Reading a nanobody interface on a PadR regulator

The target is a PadR N-terminal domain-containing protein from Amycolatopsis, a member of a family of bacterial transcription regulators. The sequence used here may cover just one domain.

Target sequence: MEISQLLKGVLDLAVLAVLRGEDGYGYDVLRRLRIAGLQEVGDASVYGTLRRLYKAGLLTSYVVPSEEGPHRKYYSLNEPGRQRLEESGQTWRTFATTMNSLLGEAA

The binder is a nanobody (VHH) of 116 residues.

Starting sequence: EVQLVESGGGLVQPGRSLTLSCAASGFTISEYVMGWYRQAPGKQRELVAAIWDDKTLYADSVKGRFTISRDNAKNSIYLQMNSLRPEDTALYYCAAWWDSPSQDYWGQGTQVTVSS

Co-folded model of the target and the binder:
Amino acid sequence: MEISQLLKGVLDLAVLAVLRGEDGYGYDVLRRLRIAGLQEVGDASVYGTLRRLYKAGLLTSYVVPSEEGPHRKYYSLNEPGRQRLEESGQTWRTFATTMNSLLGEAA
Amino acid sequence: EVQLVESGGGLVQPGRSLTLSCAASGFTISEYVMGWYRQAPGKQRELVAAIWDDKTLYADSVKGRFTISRDNAKNSIYLQMNSLRPEDTALYYCAAWWDSPSQDYWGQGTQVTVSS
């Protein structure tokens, strides 16, 4: 199983988790995901995920001044987004616990 | 190739109105934050107005006088400038930006001069 296939199933969760810590614009979110270890994530996938979560009503947006160029569009996790993160996070934790148990039982 | 082409600038008397247009090509404006900046001689470039999705932002100096709008079918944005003042004299730029600084685009500018 390619890491890119696994990532498709969890990218929404990962983006929501990054925004829980701090608001960010698209490139900033991409950078934080890669620093966290998701180095194979593509920029188009992250930007598309942000737009989809925003259109689904899970994020809000605002513009922040930039001294050298156009202002940046930041995304912020709203209350429905926080709820989605909690629900999806719990689903992931249950899944991960099951998988880790199965893998560890091979010994 | 991305291009932003401004038009509609000119010389007008104080208190009059102008409409600026910016036609975009090479990208779909509905996916971007679009905006108008202005730069007067010897001053820093400043944001005038921005539009993204169904949201707008205006500089305090133009609130109530200027209106930004977007026409997705024409892939264009506009700036309706009412009650113009001499201090609105500047070179006005159309700008577009996305989620990365490397994807910022600028037009060449259109001059607005407000004088008696």

The site on the target spans helical residues (G26, Y27, Y47, R51, Y54 and K55), strand residues (S61 to V63, H71 to K73, and Y75) and the loop residues Y25 and P70. Numbering runs sequentially along each chain and follows no antibody scheme.

Every structure and binding effect described here is computed rather than measured. Each trial mutates the working design, meaning the best variant so far, and is compared with it. Mutations are always in the binder.

Trial 1. D53Y replaces a CDR2 aspartate that hydrogen-bonds to target Y54 and forms a salt bridge with target K73. Is this variant worth pursuing? Result: yes, it is predicted to bind better, and it becomes the working design. The tyrosine lies against target Y54, S61, K73 and Y75 and hydrogen-bonds to Y75, while binder D54 picks up a hydrogen bond to target Y54. Filling this partly aromatic patch with a ring probably outweighs the lost salt bridge.

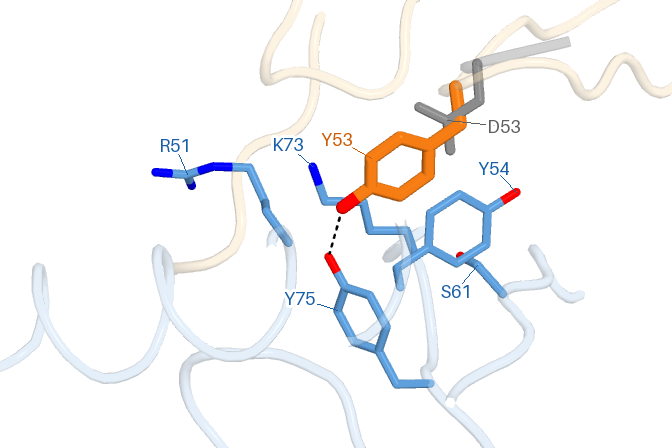
D53Y beside target R51, Y54, S61, K73 and Y75, with the old side chain gray, the new one orange and the target's residues blue. Throughout, dashed lines are the polar contacts of just the one model drawn; a bond that most other predictions lack is treated as absent in the text.

Trial 2. E31W+D99E changes a CDR1 glutamate paired with target R51, and a CDR3 aspartate that touches target G26 and Y47 and pairs with K73. What happens to the bound state? Result: it is predicted to be stabilised, and both mutations are carried forward. Binder W31 rests against target R51 without the salt bridge. Binder E99 keeps the aspartate's contacts and adds a hydrogen bond to target Y75. The extra reach may help, but this trial cannot separate the two mutations.

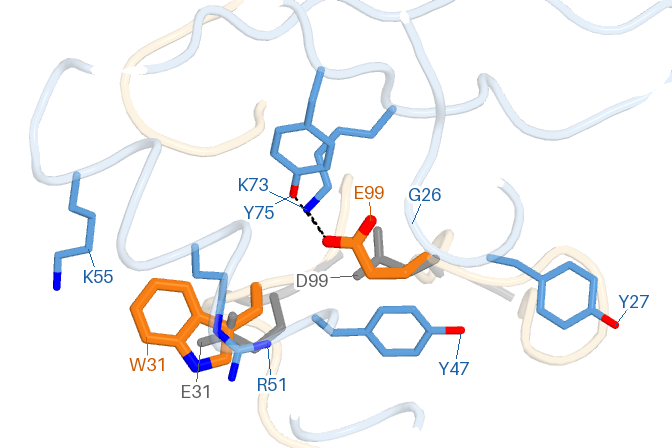
E31W+D99E among target G26, Y27, Y47, R51, K55, K73 and Y75.

Trial 3. Y53N+E99D shortens two side chains that hydrogen-bond to target Y75, the tyrosine also touching target R51, Y54, S61 and K73. Is this variant going to bind worse? Result: yes, far worse in the prediction, so the working design stays. The variant cannot be placed reliably on the target, leaving no new contacts to read. Losing the ring is a plausible cause, although either mutation could contribute.

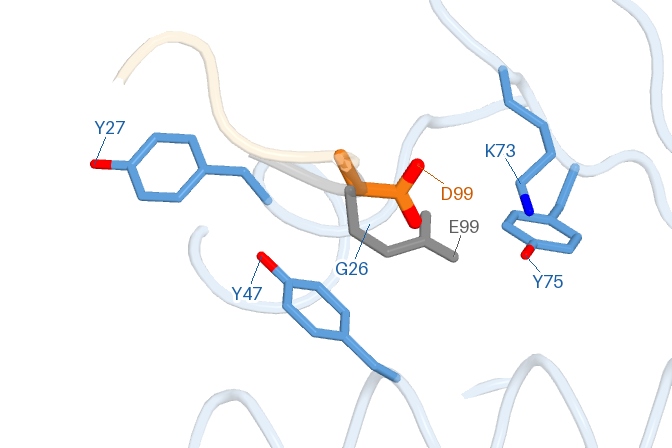
E99D with target G26, Y27, Y47, K73 and Y75.

Trial 4. W31D+W97V replaces two tryptophans, one in CDR1 against target R51 and one in CDR3 against target P70. Is binding lower or higher afterwards? Result: predicted binding is much higher, and both mutations join the working design. Binder D31 and E99 each gain a salt bridge to target R51. Binder V97 touches target P70 and R72, and its neighbour W98 gains a backbone hydrogen bond to R72. Acid probably suits the arginine, and the smaller valine may let CDR3 settle against the strand, but the credit belongs to the pair.

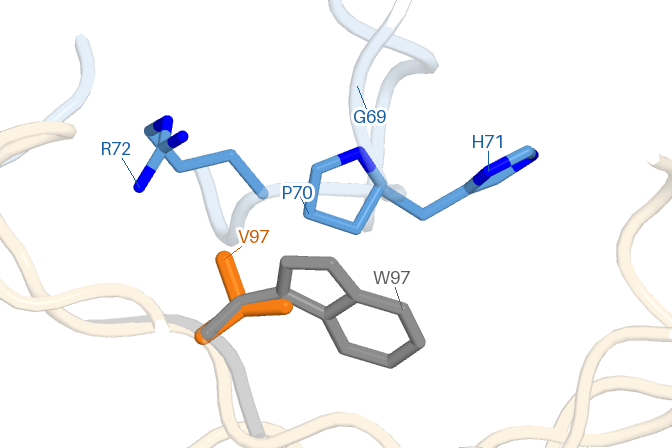
W97V next to target G69, P70, H71 and R72.

Trial 5. K55M+W98Q changes a CDR2 lysine lying along target Y54 and S61, and a CDR3 tryptophan resting on target Y47. What is the likely consequence for target engagement? Result: much weaker engagement is predicted, and neither mutation is kept. Binder M55 only grazes the lysine's former partners. Binder Q98 keeps the backbone bond to target R72 but loses Y47. Poorer packing at both positions may explain the drop.

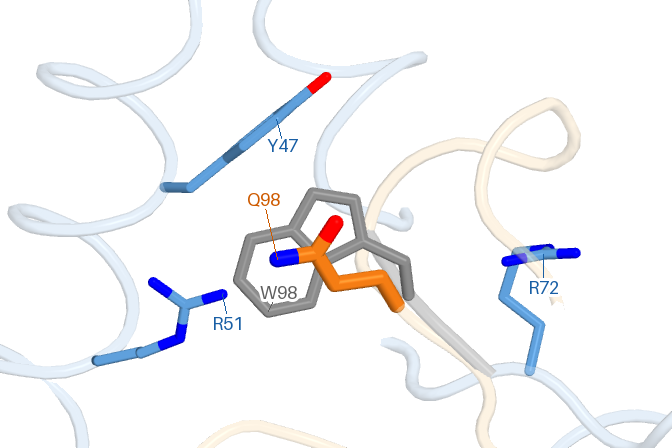
W98Q near target Y47, R51 and R72.

Trial 6. E99A trims the glutamate that forms salt bridges with target R51 and K73 and hydrogen-bonds to Y75. Can you order it without worrying about losing binding? Result: no, binding is expected to drop, so the glutamate stays. Alanine retains the backbone bond to target Y27 and the contact with Y47, but loses both salt bridges and its contacts with G26 and Y75. This single mutation suggests that the side chain matters, probably through its charge.

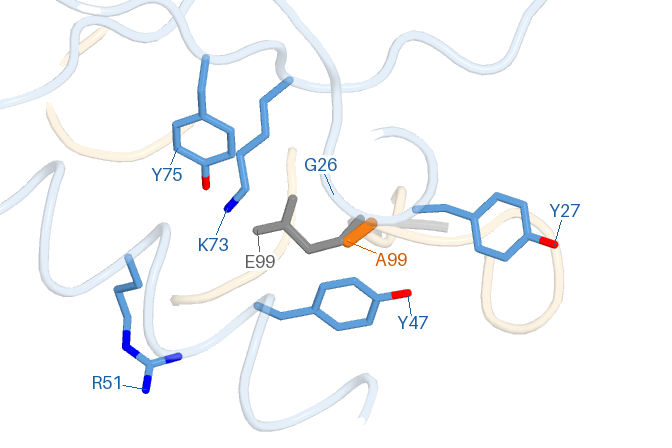
E99A amid target G26, Y27, Y47, R51, K73 and Y75.

Trial 7. Y53M+L57W replaces the tyrosine set among target R51, Y54, S61 and Y75, along with a CDR2 leucine that hardly reaches target V63 and H71. Is this one worth pursuing? Result: no, it is predicted to bind far worse and is set aside. Binder M53 touches target Y54 and K55 but not Y75. Binder W57 meets target Y62 and V63, while binder W52 loses its hydrogen bond to target S61. Methionine may be a poor substitute for the ring and hydroxyl, or the added bulk may shift CDR2.

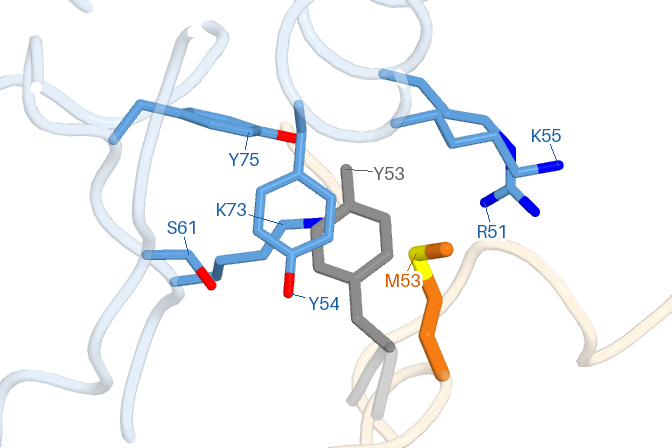
Y53M with target R51, Y54, K55, S61, K73 and Y75.

Trial 8. E99F+P101E changes the glutamate paired with target R51 and K73, and a CDR3 proline that leans on target R72. How is the bound state affected? Result: it is strongly destabilised in the prediction, and the working design stands. No dependable model of the complex emerges. Phenylalanine cannot form the salt bridges, and removing proline may loosen the loop, but both explanations are inferences from chemistry.

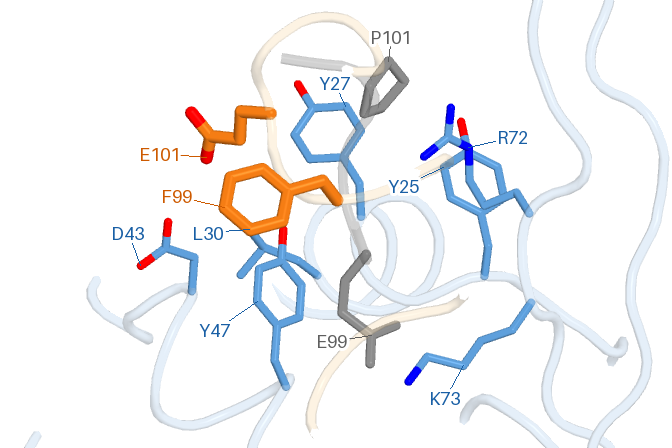
E99F+P101E laid onto the working design's pose, with target Y27, Y47, R72 and K73.

Trial 9. E99L+P101Y puts leucine in place of the same glutamate, beside target R51 and K73, and tyrosine in place of the proline against target R72. Will it bind worse? Result: yes, predicted binding is far worse, and the pair is dropped. Its position on the target is uncertain. A hydrophobic side chain probably serves the two positive charges poorly, though the proline replacement could also be responsible.

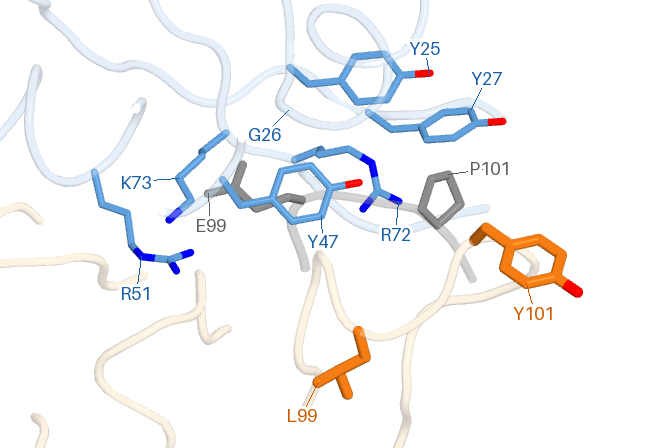
E99L+P101Y laid onto the working design's pose, near target Y27, Y47, R51, R72 and K73.

Trial 10. Y53R+E99R substitutes arginine for both residues that hydrogen-bond to target Y75 and contact R51. Does binding go down or up? Result: far down, by prediction, so neither arginine is kept. The modelled arrangement is too uncertain to supply contacts. Repulsion is a reasonable guess, since the mutations bring positive charge towards target R51 and K73.

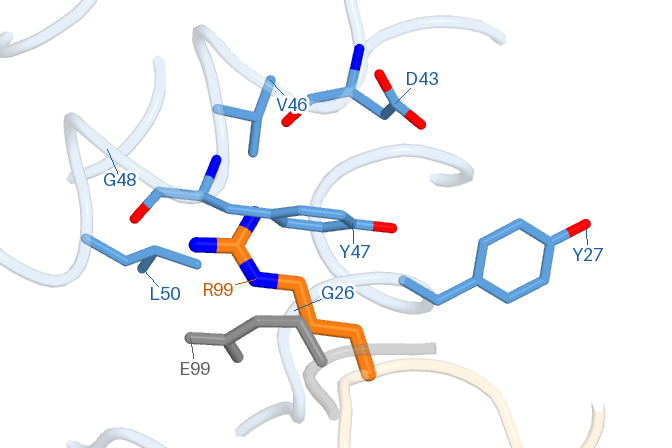
E99R laid onto the working design's pose, with target G26, Y27, D43 and Y47.

Trial 11. V33Y+S100W enlarges a CDR1 valine touching target V63 and K73, and a CDR3 serine touching target Y27. What should we expect for engagement? Result: it is predicted to be much weaker, and the working design is unchanged. Binder Y33 meets target V63 and H71, and binder W100 reaches target Y27, L30 and D43. However, binder V97 and W98 lose their hold on target R72, and W98 also leaves target Y47. The larger rings may push CDR3 out of place.

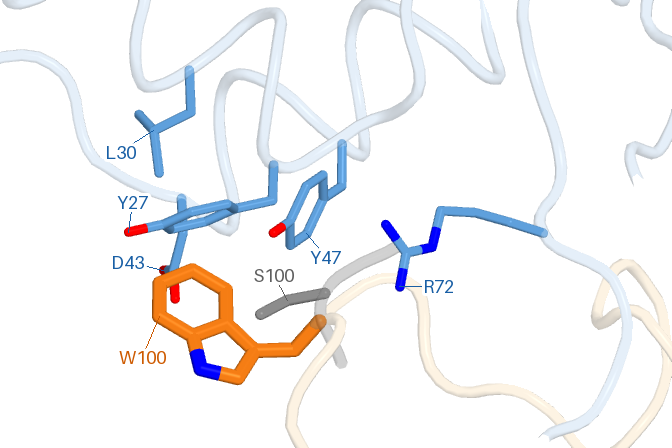
S100W beside target Y27, L30, D43, Y47 and R72.

Trial 12. W98I+S100Y changes the tryptophan that contacts target Y47 and R72, and the serine beside target Y27. Is it safe to order without risking binding? Result: no, a large loss is expected, and the pair is not kept. Binder Y100 contacts target Y27, D43 and Y47, but binder I98 finds no lasting partner, and E99 loses its backbone bond to target Y27. Again, new contacts seem to come at the expense of the loop's existing fit.

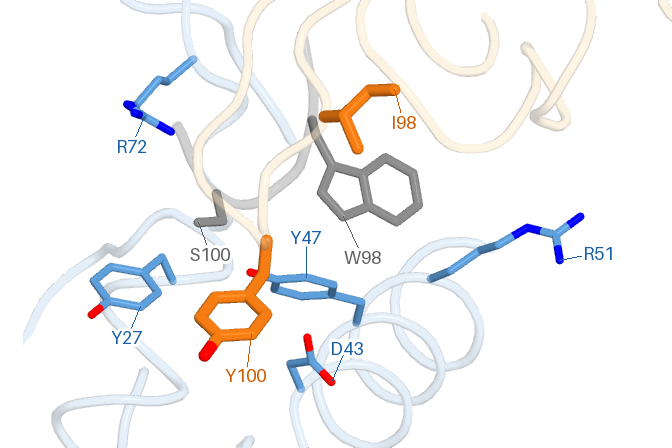
W98I+S100Y among target Y27, D43, Y47, R51 and R72.

Trial 13. D31Q+E99M replaces both acids paired with target R51, the second of which also pairs with K73. Is the variant worth taking further? Result: no, its computed binding is far worse, and both acids stay. There is no trustworthy bound structure to inspect. Neither replacement carries a charge, so the loss of the salt bridges is a likely explanation.

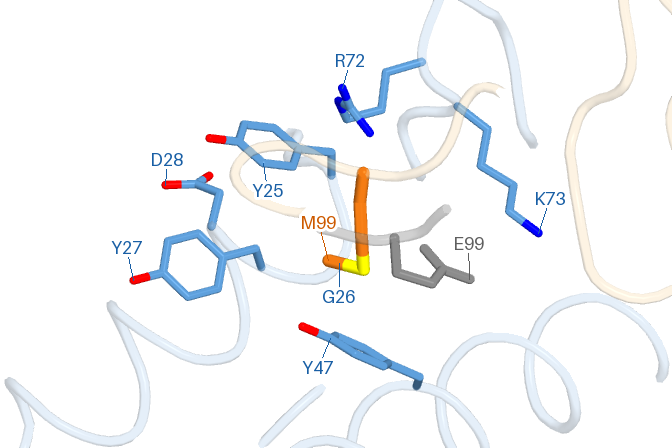
E99M laid onto the working design's pose, with target G26, Y27, Y47, R72 and K73.

Trial 14. E99R+D104N changes the glutamate bridging target R51 and K73, and a CDR3 aspartate paired with target R72. How would you describe the effect on the bound state? Result: it is predicted to be greatly destabilised, and the variant is discarded. Its contacts cannot be assigned with confidence. Reversing one charge and removing another probably spoils the match with this basic surface.

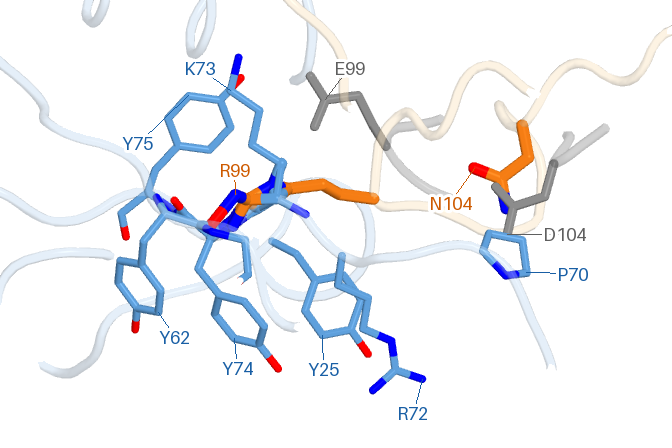
E99R+D104N with target Y25, P70, R72, K73 and Y75.

Trial 15. K55R+V97F replaces the lysine against target Y54 and S61, and the valine against target P70 and R72. Is it going to bind worse? Result: yes, it is predicted to be worse, so neither mutation carries forward. Binder R55 hydrogen-bonds to the backbone of target S61, and binder F97 touches target P70 and H71 but not R72. The binder's framework residues Y37 and W106 both lose contact with target P70. A large ring at binder position 97 may crowd this spot, consistent with trial 4, although neither trial isolates it.

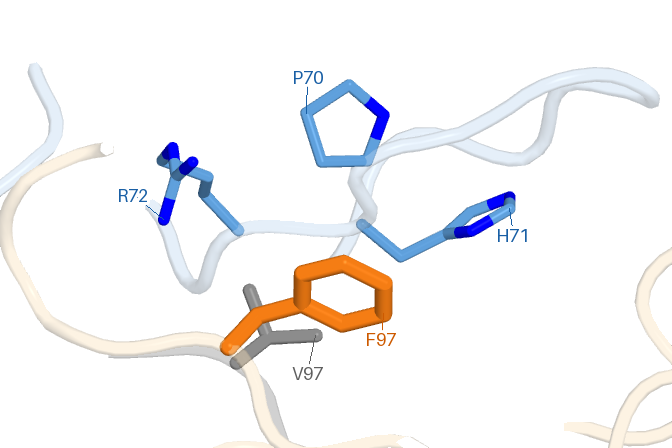
V97F next to target P70, H71 and R72.

Trial 16. E99D shortens the glutamate that reaches target G26, R51, K73 and Y75 by one carbon. Is binding lower or higher? Result: neither, it is predicted to be about the same, and the working design keeps glutamate. Aspartate preserves both salt bridges and the backbone bond to target Y27, while giving up G26 and Y75. Set beside E99A, this suggests that charge matters more than reach. It also points to Y53N as the likelier problem in trial 3, though the background there differs.

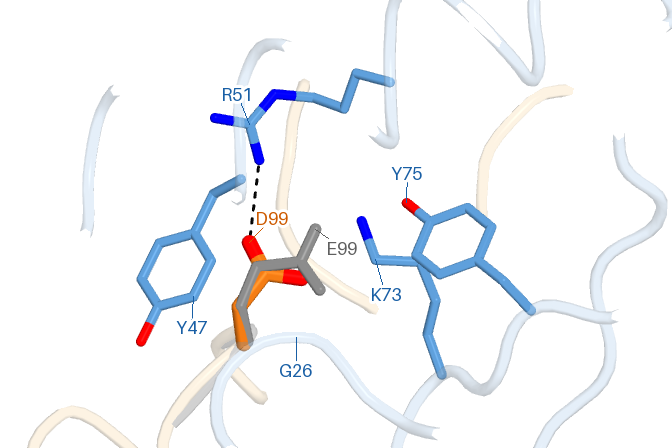
E99D beside target G26, Y47, R51, K73 and Y75.

Trial 17. D31I+P101N replaces the aspartate paired with target R51 and the proline against target R72. What follows for target engagement? Result: the prediction is much weaker engagement, and the working design stays. Both new side chains still touch those arginines, but target R51 loses its salt bridges to binder positions 31 and 99. Lost charge pairing may be the cause, with a more flexible CDR3 possibly adding to it.

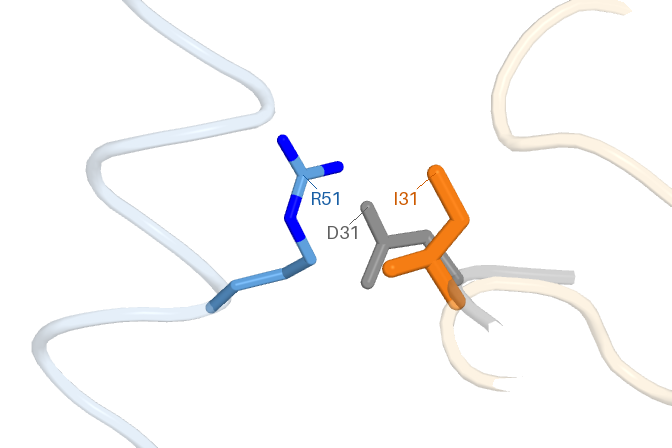
D31I with target R51.

The best design overall is the one from trial 4, which is predicted to bind far better than the start. It differs from the starting sequence by E31D+D53Y+W97V+D99E, and its interface is modelled with confidence.

Final sequence: EVQLVESGGGLVQPGRSLTLSCAASGFTISDYVMGWYRQAPGKQRELVAAIWYDKTLYADSVKGRFTISRDNAKNSIYLQMNSLRPEDTALYYCAAVWESPSQDYWGQGTQVTVSS

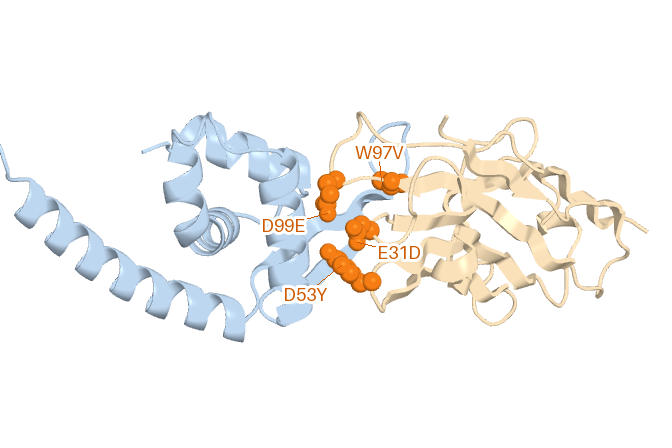
The whole final complex, with the target pale blue, the binder pale orange and the side chains that differ from the start shown as orange spheres.

So what does this target want from a binder? The predictions favor acids facing its basic residues: binder D31 at target R51, binder E99 at target R51 and K73, and binder D104 at target R72. The evidence is cleanest at binder position 99, where glutamate and aspartate do about equally well and alanine does worse. It is less clear at position 31, where tryptophan also appears in an improved pair. The other change supported by a single mutation is tyrosine at binder position 53, which sits among target Y54, S61 and Y75.

Around these, the favored design has a compact V97 against target P70 and R72, an aromatic W98 against target Y47, small residues at binder positions 33 and 100, and proline at 101. These preferences come from paired mutations and are less certain. Binder W52 covers the target strand from S61 to V63, and binder Y37, L47 and W106 meet target P70 and H71, though none of these four is varied.

The predictions argue against neutral or positive side chains at binder position 99, against giving up the rings at 53 and 98, and, more tentatively, against added bulk at 33, 97 or 100. Larger side chains can make new contacts here, but predicted binding falls in the variants where they also displace the ones holding CDR3 against the target.